# Lecture notes: reshaping a nanobody interface on a HAD family hydrolase

The target was a HAD family hydrolase from Hyphomicrobiales, and the binder was a nanobody of 115 residues. Both chains are numbered sequentially from their first residue, so binder numbers do not follow an antibody numbering scheme.

Target sequence: MPRKVVDTLILDLDNTLFDWFAVWYASFEPIYREILKQTGRAEAEIQAEIQNVHRTRRTSEYTFLLEEIEALADSRQRGDIRAKFRDAIELSRQGRDLNLKLYPSVFRSLWRIKDQGTKIVAYTESMAFYSAYRLKRFGLDGVIDIMFSPEDHDMPSGVSVDSMRRLPEEF

Starting binder sequence: QVQLVESGGALVQPGGSLRLSCAASGFTSSLAVYRWYRQAPGKEREWVAGMFQFFGIISYEDSVKGRFTISRDDARNTVYLQMNSLKPEDTAVYYCNVIVSGQYWGQGTQVTVSS

The two are predicted to dock like this:
């Protein structure tokens, strides 16, 4: 007997398909510790600056944080931010790679739903660049039919592609 | 040594309210991420709510959004989950979780929503 085609599945990506908090913590914590180390400032002061940038840019995953923290203004003028943050950025990338995993059974469940003819629509509060990277990393770019996400930010003035903390070059 | 102790689980009627508590000890990091998970019989553990108070990040799983509220009392080092408009499908063991320099879990507290 033919199976009935089911309508549309609408789902949220972050913390629903994968542990967004674990990925975010592992990727952010090395950067945060390095900011404290390089500036020597009180944690509360750095917290307030970071919160302000995140609020202004409407994301906690802001690519250009190091370029906009006022506590690092002297380092930016000296041009040594990239060198001083090299190891922290590498730890950040490693933390993301280790933690960016689908919850158990998600991949199989979504393919089973897709095979039944269901259209899968995803939404996310994460920026488009990161969301697209994650879908490709999960092997879901052929499974999710439509994705809604916030738009990426323009590159700030004076920032080169080489100084960005964007996803790996294979992106 | 990080320890998390949940409490407040109970039997409650549909439409009722319940507040879960998670007493945390053994760490002092301001970067800690607090989360609630739940596991119904025969199902996988699922994320319910999370907070990174340090940066004002709070989020909820879609099915509990608007009904559940995660909060924290800094003085008591205690995280709460206020659950309103409870439904039978909210029946589960609820677990507190923290990320601080590793991941740590409590032993869970049972919530049963039944007539």
């Amino acid at each position: 007997m033919p199976r009935k085609v089911v309508d549309t599945l609408i789902l949220d990506l972050d913390n629903t398909l994968f542990d967004w908090f674990a990925v975010w913590y592992a990727s952010f914590e090395p950067i945060y510790r390095e900011i404290l180390k390089q500036t020597g400032r009180a944690e509360a002061e750095i917290q307030a600056e970071i919160q302000n940038v995140h609020r202004t840019r409407r994301t906690s995953e802001y690519t250009f944080l190091l370029e906009e923290i006022e506590a690092l203004a002297d380092s930016r003028q000296r041009g040594d931010i990239r060198a001083k943050f090299r190891d922290a950025i590498e730890l950040s990338r490693q933390g993301r790679d280790l933690n960016l995993k689908l919850y158990p059974s998600v991949f199989r469940s979504l393919w089973r739903i897709k095979d039944q003819g269901t259209k899968i629509v995803a939404y996310t509060e994460s920026m488009a660049f990161y969301s697209a990277y994650r879908l490709k990393r999960f092997g879901l770019d052929g499974v999710i039919d439509i994705m809604f996400s916030p738009e990426d930010h323009d590159m700030p003035s004076g920032v080169s592609v080489d100084s960005m903390r964007r996803l790996p070059e294979e992106f | 040594q990080v320890q998390l102790v949940e409490s407040g689980g109970a039997l409650v009627q549909p439409g009722g309210s319940l507040r879960l508590s998670c007493a945390a000890s053994g760490f002092t990091s301001s970067l800690a991420v607090y989360r609630w998970y739940r596991q119904a019989p025969g199902k996988e553990r699922e994320w319910v709510a999370g907070m990174f108070q340090f940066f004002g990040i709070i989020s909820y799983e879609d099915s509990v959004k608007g009904r559940f509220t995660i909060s924290r009392d800094d003085a008591r080092n205690t995280v709460y989950l206020q659950m309103n408009s409870l439904k039978p499908e909210d029946t589960a063991v609820y677990y507190c979780n923290v990320i601080v320099s590793g991941q740590y879990w409590g032993q869970g507290t049972q919530v049963t929503v039944s007539s």

Every structure and every binding outcome in these notes was computed, not observed in an experiment.

## The site and the starting interface

The target's site was lined with aromatic side chains. Helical residues W20, F21, W24, Y25, F28 and Y32 offered broad, greasy surfaces. A second helical stretch, with E43, Q47, I50, Q51 and H54, was more polar. D19, in a loop, added a negative charge.

The starting binder met this surface mainly with its three CDR loops. In CDR1, L31 lay against the target's Y32, V33 against F21 and Y25, and R35 formed a salt bridge with D19 while also touching F21. S30 hydrogen-bonded to E43. In CDR2, F52 and F55 both met W24, F54 sat by Y32, E43 and Q47, and I57 reached W20, F21 and S60. I99 in CDR3 covered F21, A22 and Y25. From the framework, W47 contacted N15 and F21, and Y37 hydrogen-bonded to D19.

In each step below, one or two swaps were made in the current lead, which began as the starting design.

## Step 1: F to I at position 54

This CDR2 swap replaced an aromatic ring with a smaller, branched aliphatic side chain. The result was a predicted gain, and I54 was carried forward. F54 had touched the target's Y32, E43 and Q47, and its backbone had hydrogen-bonded to Q47 and Q51. I54 kept only the contact with Q47 and the backbone bond to Q51. The contact list shrank, so it does not explain the improvement.

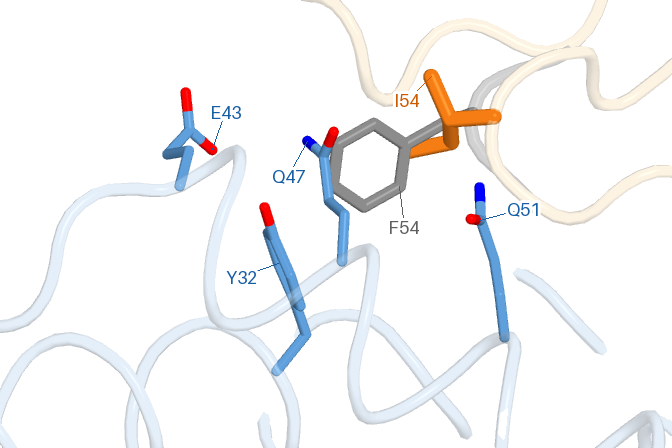
Close-up of F to I at binder position 54, with the old side chain in gray, the new one in orange and target residues Y32, E43, Q47 and Q51 in blue. Only one of the repeated predictions is pictured each time, with dashes for its possible hydrogen bonds; a bond that most other predictions lack is treated as absent in the text.

## Step 2: L to I at position 31, V to Y at position 33

Both swaps fell in CDR1, one reshaping an aliphatic side chain and the other bringing in a large ring with a hydroxyl. Predicted affinity fell sharply, and the current lead stayed in place. Before the change, L31 had rested against the target's Y25, E29 and Y32, and V33 against F21 and Y25. The model did not settle on a reliable placement for the new pair, so their contacts cannot be read. The added size of Y33 may have been hard to fit, but the two swaps were not separated.

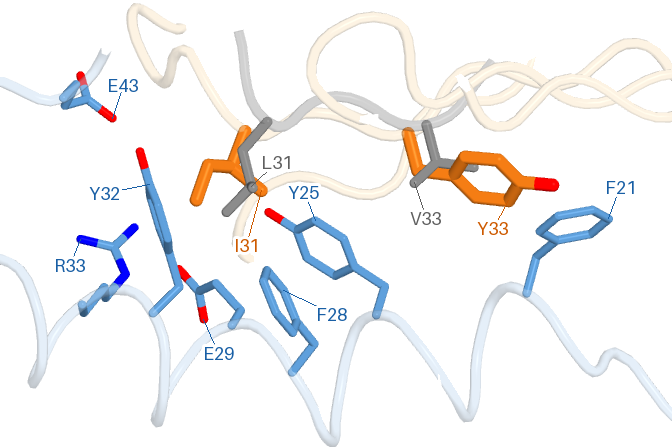
Close-up of L to I at position 31 and V to Y at position 33, with target residues F21, Y25, F28, E29, Y32, R33 and E43.

## Step 3: G to L at position 50

Here a residue with no side chain, at the edge of CDR2, became a bulky aliphatic one. The variant scored level with the current lead, which was retained. G50 had made only marginal contact with the target's F21, whereas L50 lay firmly against it. The binder also shifted. S29 and S30 gained hydrogen bonds to Y25 and Y32, and L31 reached W24, but V33 lost Y25, R35 lost F21 and Y37 lost its bond to D19. The new greasy contact was probably offset by those losses.

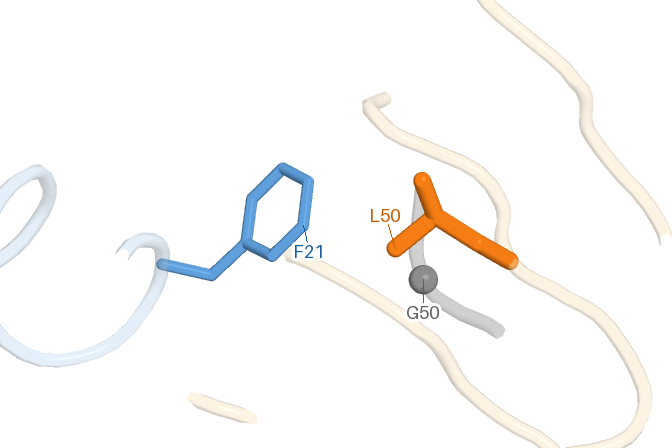
Close-up of G to L at position 50, with target residue F21.

## Step 4: I to T at position 54, F to H at position 55

These neighboring CDR2 swaps both made the loop more polar. The pair was predicted to diminish binding strongly, and it was not adopted. I54 had touched the target's Q47 and bonded through its backbone to Q51, while T54 made only slight contact with W24 and Q47. F55 had covered W24, F28, Q47, I50 and Q51, and H55 kept only Q51, with a backbone hydrogen bond there. L31, V33 and F52 picked up some aromatic contacts, but I57 lost W20 and F21. The likely cause was the loss of greasy surface across the two positions, though neither can be blamed alone.

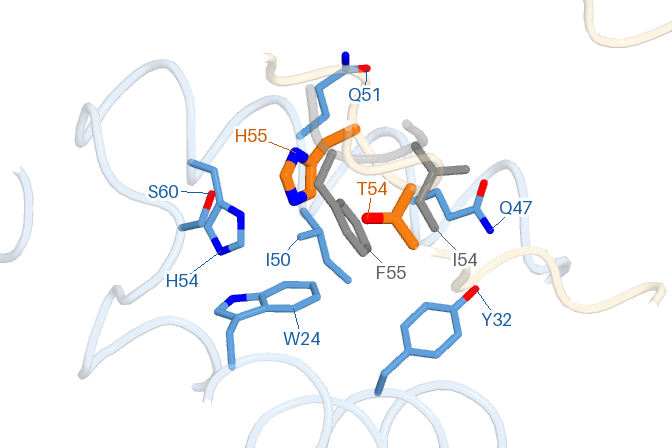
Close-up of I to T at position 54 and F to H at position 55, with target residues W24, Y32, Q47, I50, Q51, H54 and S60.

## Step 5: R to H at position 35, M to I at position 51

One swap changed the CDR1 arginine, and the other changed a CDR2 residue that only grazed the target's F21. The double variant scored below the current lead, so neither swap was kept. R35 had held a salt bridge with D19 and touched F21, and H35 made no steady contact, nor did I51. The binder moved: L31 gained W24 and F28, and F52 gained W20, while V33 lost Y25 and the hydrogen bonds from Y37 to D19 and from E44 to S105 disappeared. Losing the charge pair with D19 is a plausible reason, but this pair does not isolate it.

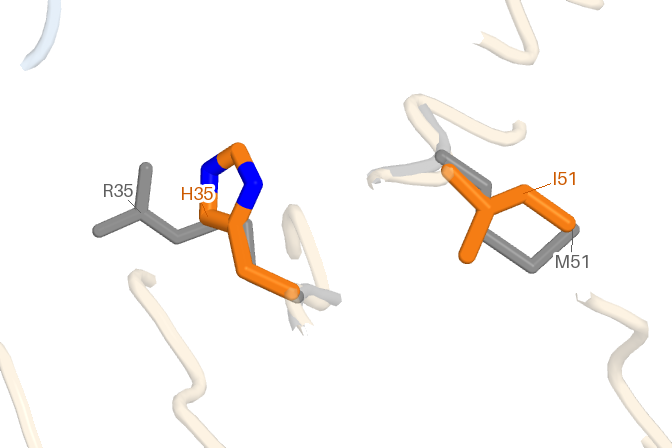
Close-up of R to H at position 35 and M to I at position 51, with the old binder laid onto the new pose and no target residue close enough to be drawn.

## Step 6: R to F at position 35

The same arginine was now exchanged for an uncharged aromatic ring. Predicted affinity dropped by a large margin, and R35 remained in the current lead. F35 had no steady target contact, so both the salt bridge with D19 and the touch on F21 were gone. The pose shifted again. S30 reached Y32, and L31 reached W24 and F28, but V33 lost Y25, and Y37 and E44 lost their hydrogen bonds. A neutral ring could not replace the charge pairing with D19, which probably contributed.

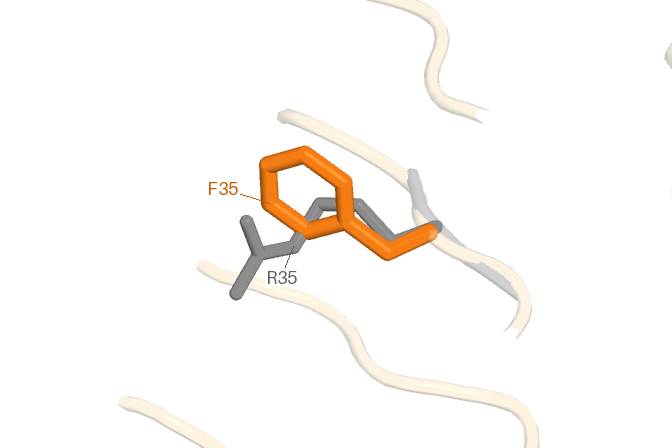
Close-up of R to F at position 35, with the old binder laid onto the new pose and no target residue close enough to be drawn.

## Step 7: R to A at position 35, G to S at position 50

This step cut the arginine back to a methyl group and gave position 50 a small polar side chain. It brought a predicted loss, and the current lead was unchanged. Neither A35 nor S50 made steady contact with the target. As the binder shifted, L31 gained W24 and F28 and F52 gained W20, against the loss of V33 on Y25 and of the bonds from Y37 to D19 and E44 to S105. The missing positive charge opposite D19 again offers a reasonable explanation, with S50 as a possible contributor.

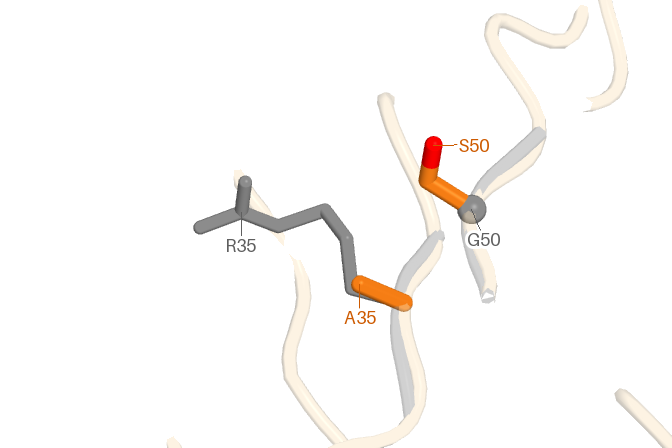
Close-up of R to A at position 35 and G to S at position 50, with the old binder laid onto the new pose and no target residue close enough to be drawn.

## Step 8: G to F at position 50, F to L at position 52

Together these CDR2 swaps placed a ring at position 50 and removed one at position 52. The variant was predicted to bind less well than the current lead and was set aside. F50 lay against the target's F21, and L52 kept the contact with W24 that F52 had made. Elsewhere, L31 gained F28, V33 exchanged Y25 for W24, and I54 gained Y32, while Y37 lost D19 and E44 lost S105. Those lost polar contacts may have outweighed the added greasy ones, but the swaps' separate effects are unknown.

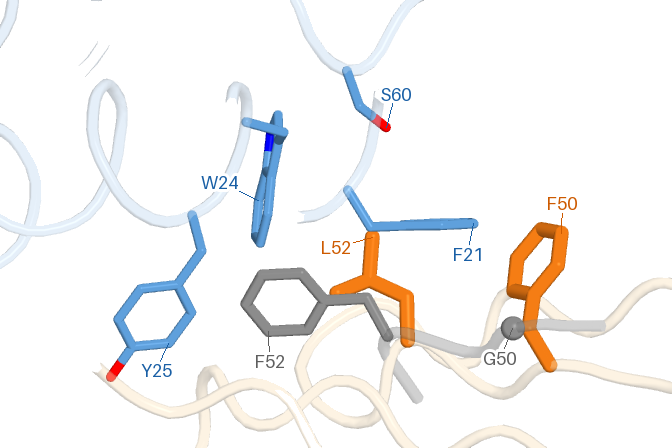
Close-up of G to F at position 50 and F to L at position 52, with target residues F21, W24, Y25 and S60.

## Step 9: R to H at position 35

This time the histidine swap was made alone. It scored far below the current lead, and R35 stayed. H35 touched nothing steadily on the target, losing both the salt bridge with D19 and the contact with F21. L31 and F52 gained the same aromatic neighbors as in step 5, and V33, Y37 and E44 suffered the same losses. Histidine is shorter than arginine and often uncharged, which probably made it a poor substitute opposite D19.

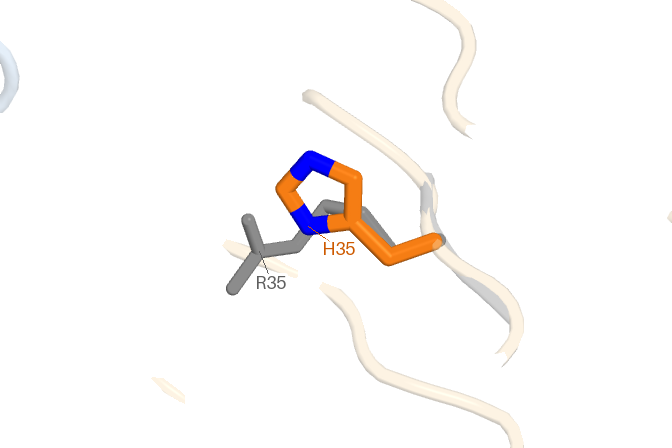
Close-up of R to H at position 35 alone, with the old binder laid onto the new pose and no target residue close enough to be drawn.

## Step 10: I to G at position 54, I to V at position 99

One swap stripped a CDR2 side chain away, and the other trimmed a CDR3 side chain slightly. Predicted affinity decreased, and both isoleucines were retained. G54 kept the backbone hydrogen bond to the target's Q51 but lost contact with Q47. V99 still met Y25 but no longer F21 or A22. New backbone bonds from L31 and V100 to Y25 did not compensate. Reduced greasy surface at both positions is the simplest inference, with the shares of each unresolved.

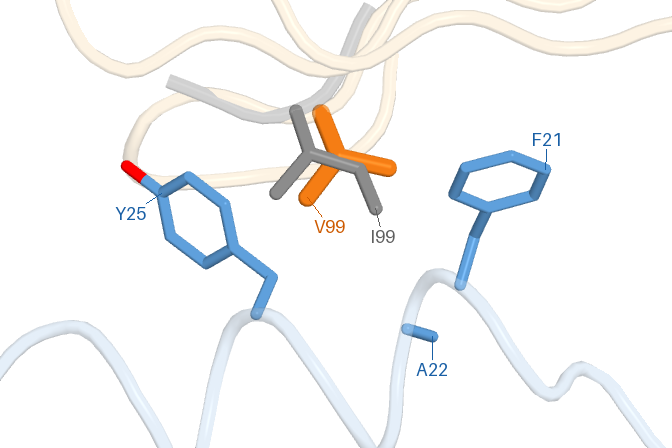
Close-up of the I to V part of the step, at position 99, with target residues F21, A22 and Y25.

## Step 11: S to H at position 29, V to T at position 100

The first swap enlarged a CDR1 side chain, and the second made a CDR3 side chain more polar. A large predicted loss followed, and the pair was dropped. Position 29 had no steady target contact before or after, while T100 lay more closely against Y25 than V100 had. The whole pose shifted, however: R35 lost D19 and F21, and V33 lost Y25. Losing the salt bridge probably hurt, but the contacts do not show which swap caused the shift.

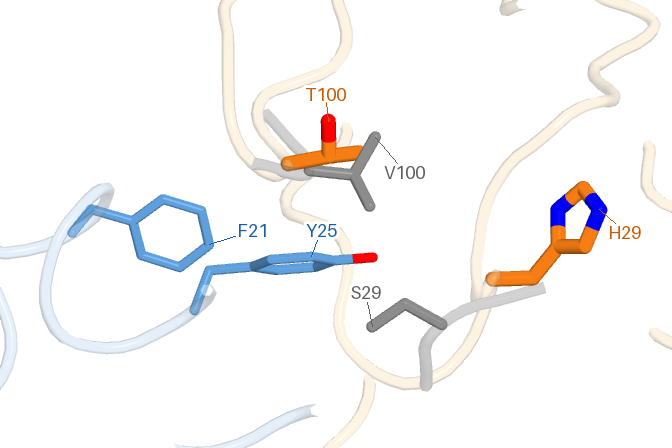
Close-up of S to H at position 29 and V to T at position 100, with the old binder laid onto the new pose and target residues F21 and Y25.

## Step 12: L to M at position 31, A to V at position 32

These adjacent CDR1 swaps both enlarged aliphatic-type side chains. The pair was predicted to boost binding, and M31 and V32 joined the current lead. M31 kept L31's contacts with the target's Y25, E29 and Y32 and added a backbone hydrogen bond to Y25. Position 32 had no steady contact either way. F55 gained a backbone bond to H54, and Q103 bonded to D19 as Y37 let go of it. Methionine's long, greasy side chain may have suited the aromatic surface, though V32 could have helped indirectly.

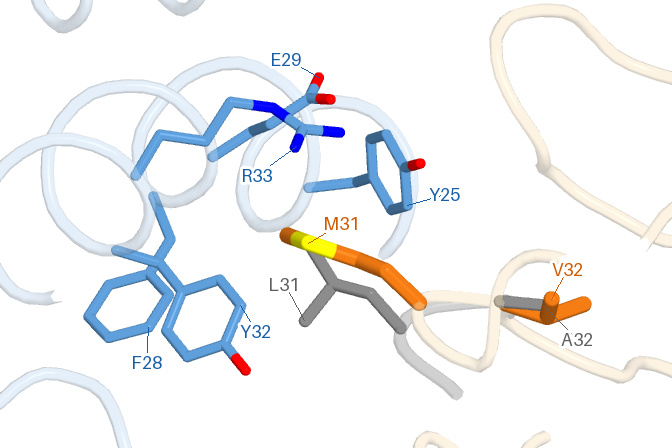
Close-up of L to M at position 31 and A to V at position 32, with target residues Y25, F28, E29, Y32 and R33.

## Step 13: F to Y at position 55, V to L at position 100

One swap added a hydroxyl to a CDR2 ring, and the other lengthened a CDR3 side chain. The double variant scored far below the current lead, which kept F55 and V100. Y55 still met the target's W24, F28 and I50 and gained Q47, but it lost Y32 and the backbone bond to H54. L100 touched Y25 as lightly as V100 had. These modest changes do not account for so large a drop.

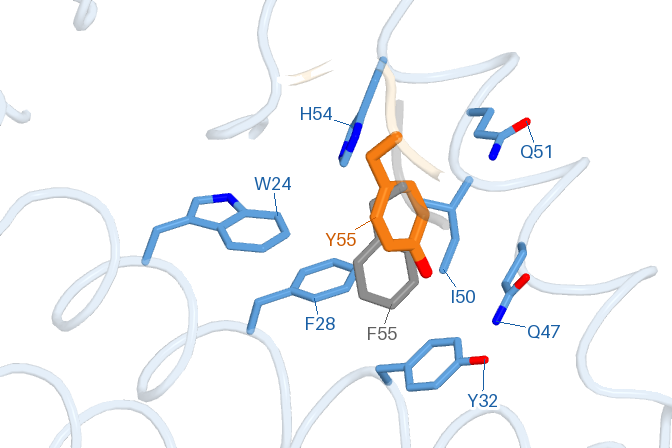
Close-up of the F to Y part of the step, at position 55, with target residues W24, F28, Y32, Q47, I50, Q51 and H54.

## Step 14: M to Y at position 31, G to F at position 50

Both swaps introduced aromatic rings, one in CDR1 and one in CDR2. Binding was predicted to weaken greatly, and the current lead held. Y31 kept M31's contacts, added F28, and formed side-chain hydrogen bonds to the backbone of Y25 and E29. F50 lay against F21, but V33 and R35 both lost that residue, and Y37 lost a bond to the target's Y103. Bulky F50 may have displaced its neighbors from F21; the richer contacts at position 31 clearly do not explain the result.

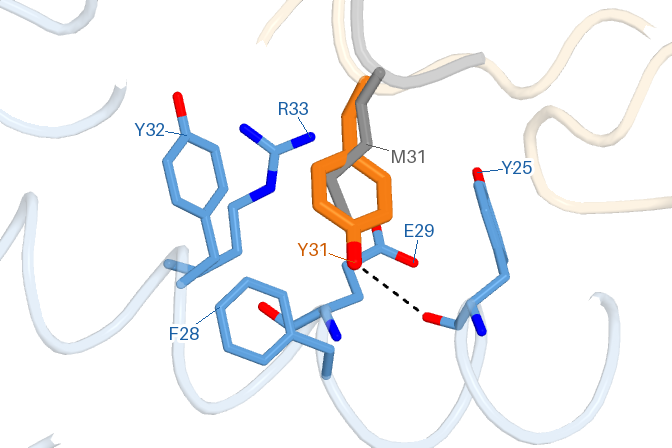
Close-up of the M to Y part of the step, at position 31, with target residues Y25, F28, E29, Y32 and R33.

## Step 15: F to I at position 52, F to N at position 55

Two CDR2 rings were replaced here, one by an aliphatic side chain and one by a small polar amide. The outcome was a predicted gain, and both swaps entered the current lead. F52 had touched the target's W24 and Y25; I52 met W20, F21 and W24. N55 gave up F55's greasy contacts with W24, F28, Y32 and I50, touching Q51 and hydrogen-bonding to H54 and S60 instead. S30 gained bonds to E43 and Q47, while I54 lost its backbone bond to Q51. The amide probably suited this polar patch, but the benefit belongs to the pair.

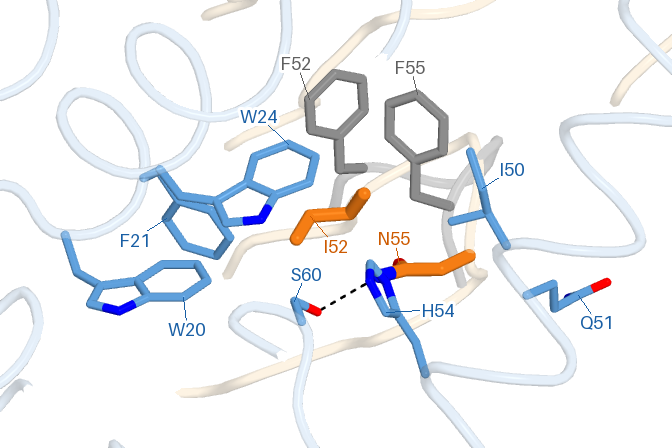
Close-up of F to I at position 52 and F to N at position 55, with target residues W20, F21, W24, I50, Q51, H54 and S60.

## Step 16: I to Y at position 52

This single swap returned a ring to position 52, now with a hydroxyl. Predicted affinity fell steeply, and I52 was retained. Y52 still met the target's W20 and F21 and gained S60, but it lost W24, as did the neighboring I54. The larger, more polar side chain was probably a poorer match for this greasy patch.

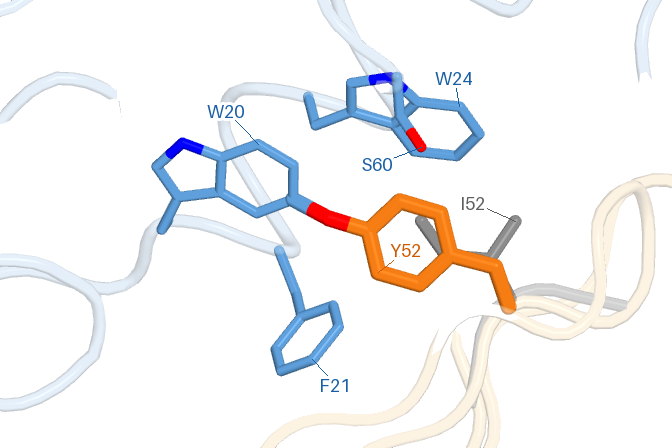
Close-up of I to Y at position 52, with target residues W20, F21, W24 and S60.

## The final design

The best design overall was the one reached at step 15. It differed from the start by M31, V32, I52, I54 and N55, and was predicted to bind far better.

Final binder sequence: QVQLVESGGALVQPGGSLRLSCAASGFTSSMVVYRWYRQAPGKEREWVAGMIQINGIISYEDSVKGRFTISRDDARNTVYLQMNSLKPEDTAVYYCNVIVSGQYWGQGTQVTVSS

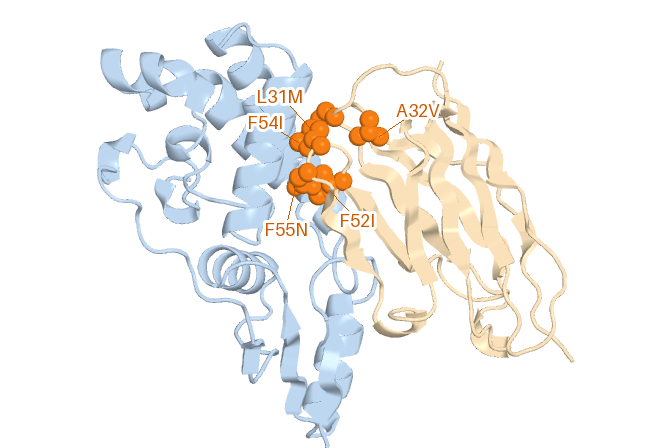
The whole final complex, with the target in pale blue, the binder in pale orange and the side chains that differ from the start shown as orange spheres.

## What this target wants from a binder

The predictions favored a greasy core with polar contacts around it. In the final model, M31, V33, I52, I54 and I99 covered the target's aromatic helix. Flexible or branched aliphatic side chains were favored here over several alternatives. At position 52, I did well alongside N55, and replacing it with Y alone was strongly disfavored. At position 54, I beat F in a direct comparison, while T and G appeared only in losing pairs. M31 arrived with V32, and the losses with I31, Y31, Y33 and V99 also came in pairs, so those preferences are less certain.

Position 35 gave the clearest warning. H and F each failed badly alone, and A failed alongside S50. The predictions favored keeping arginine, whose positive charge paired with D19.

Position 55 faced a polar patch, where N could hydrogen-bond to H54 and S60. Being polar was not enough, since H55 and Y55 both sat in losing pairs. S30 also made useful-looking hydrogen bonds to E43 and Q47, while W47 and I57 added further contacts, but none of these three was varied.

The predictions gave no reason to fill position 50: L brought no change, and S and F appeared only in losing pairs. One untested weakness remained, the binder's D62 close to the target's D12, where two negative charges would be expected to repel. The broader lesson was to avoid judging a swap by its contact count, because F54 to I improved the prediction with fewer contacts and Y31 accompanied a large loss with more.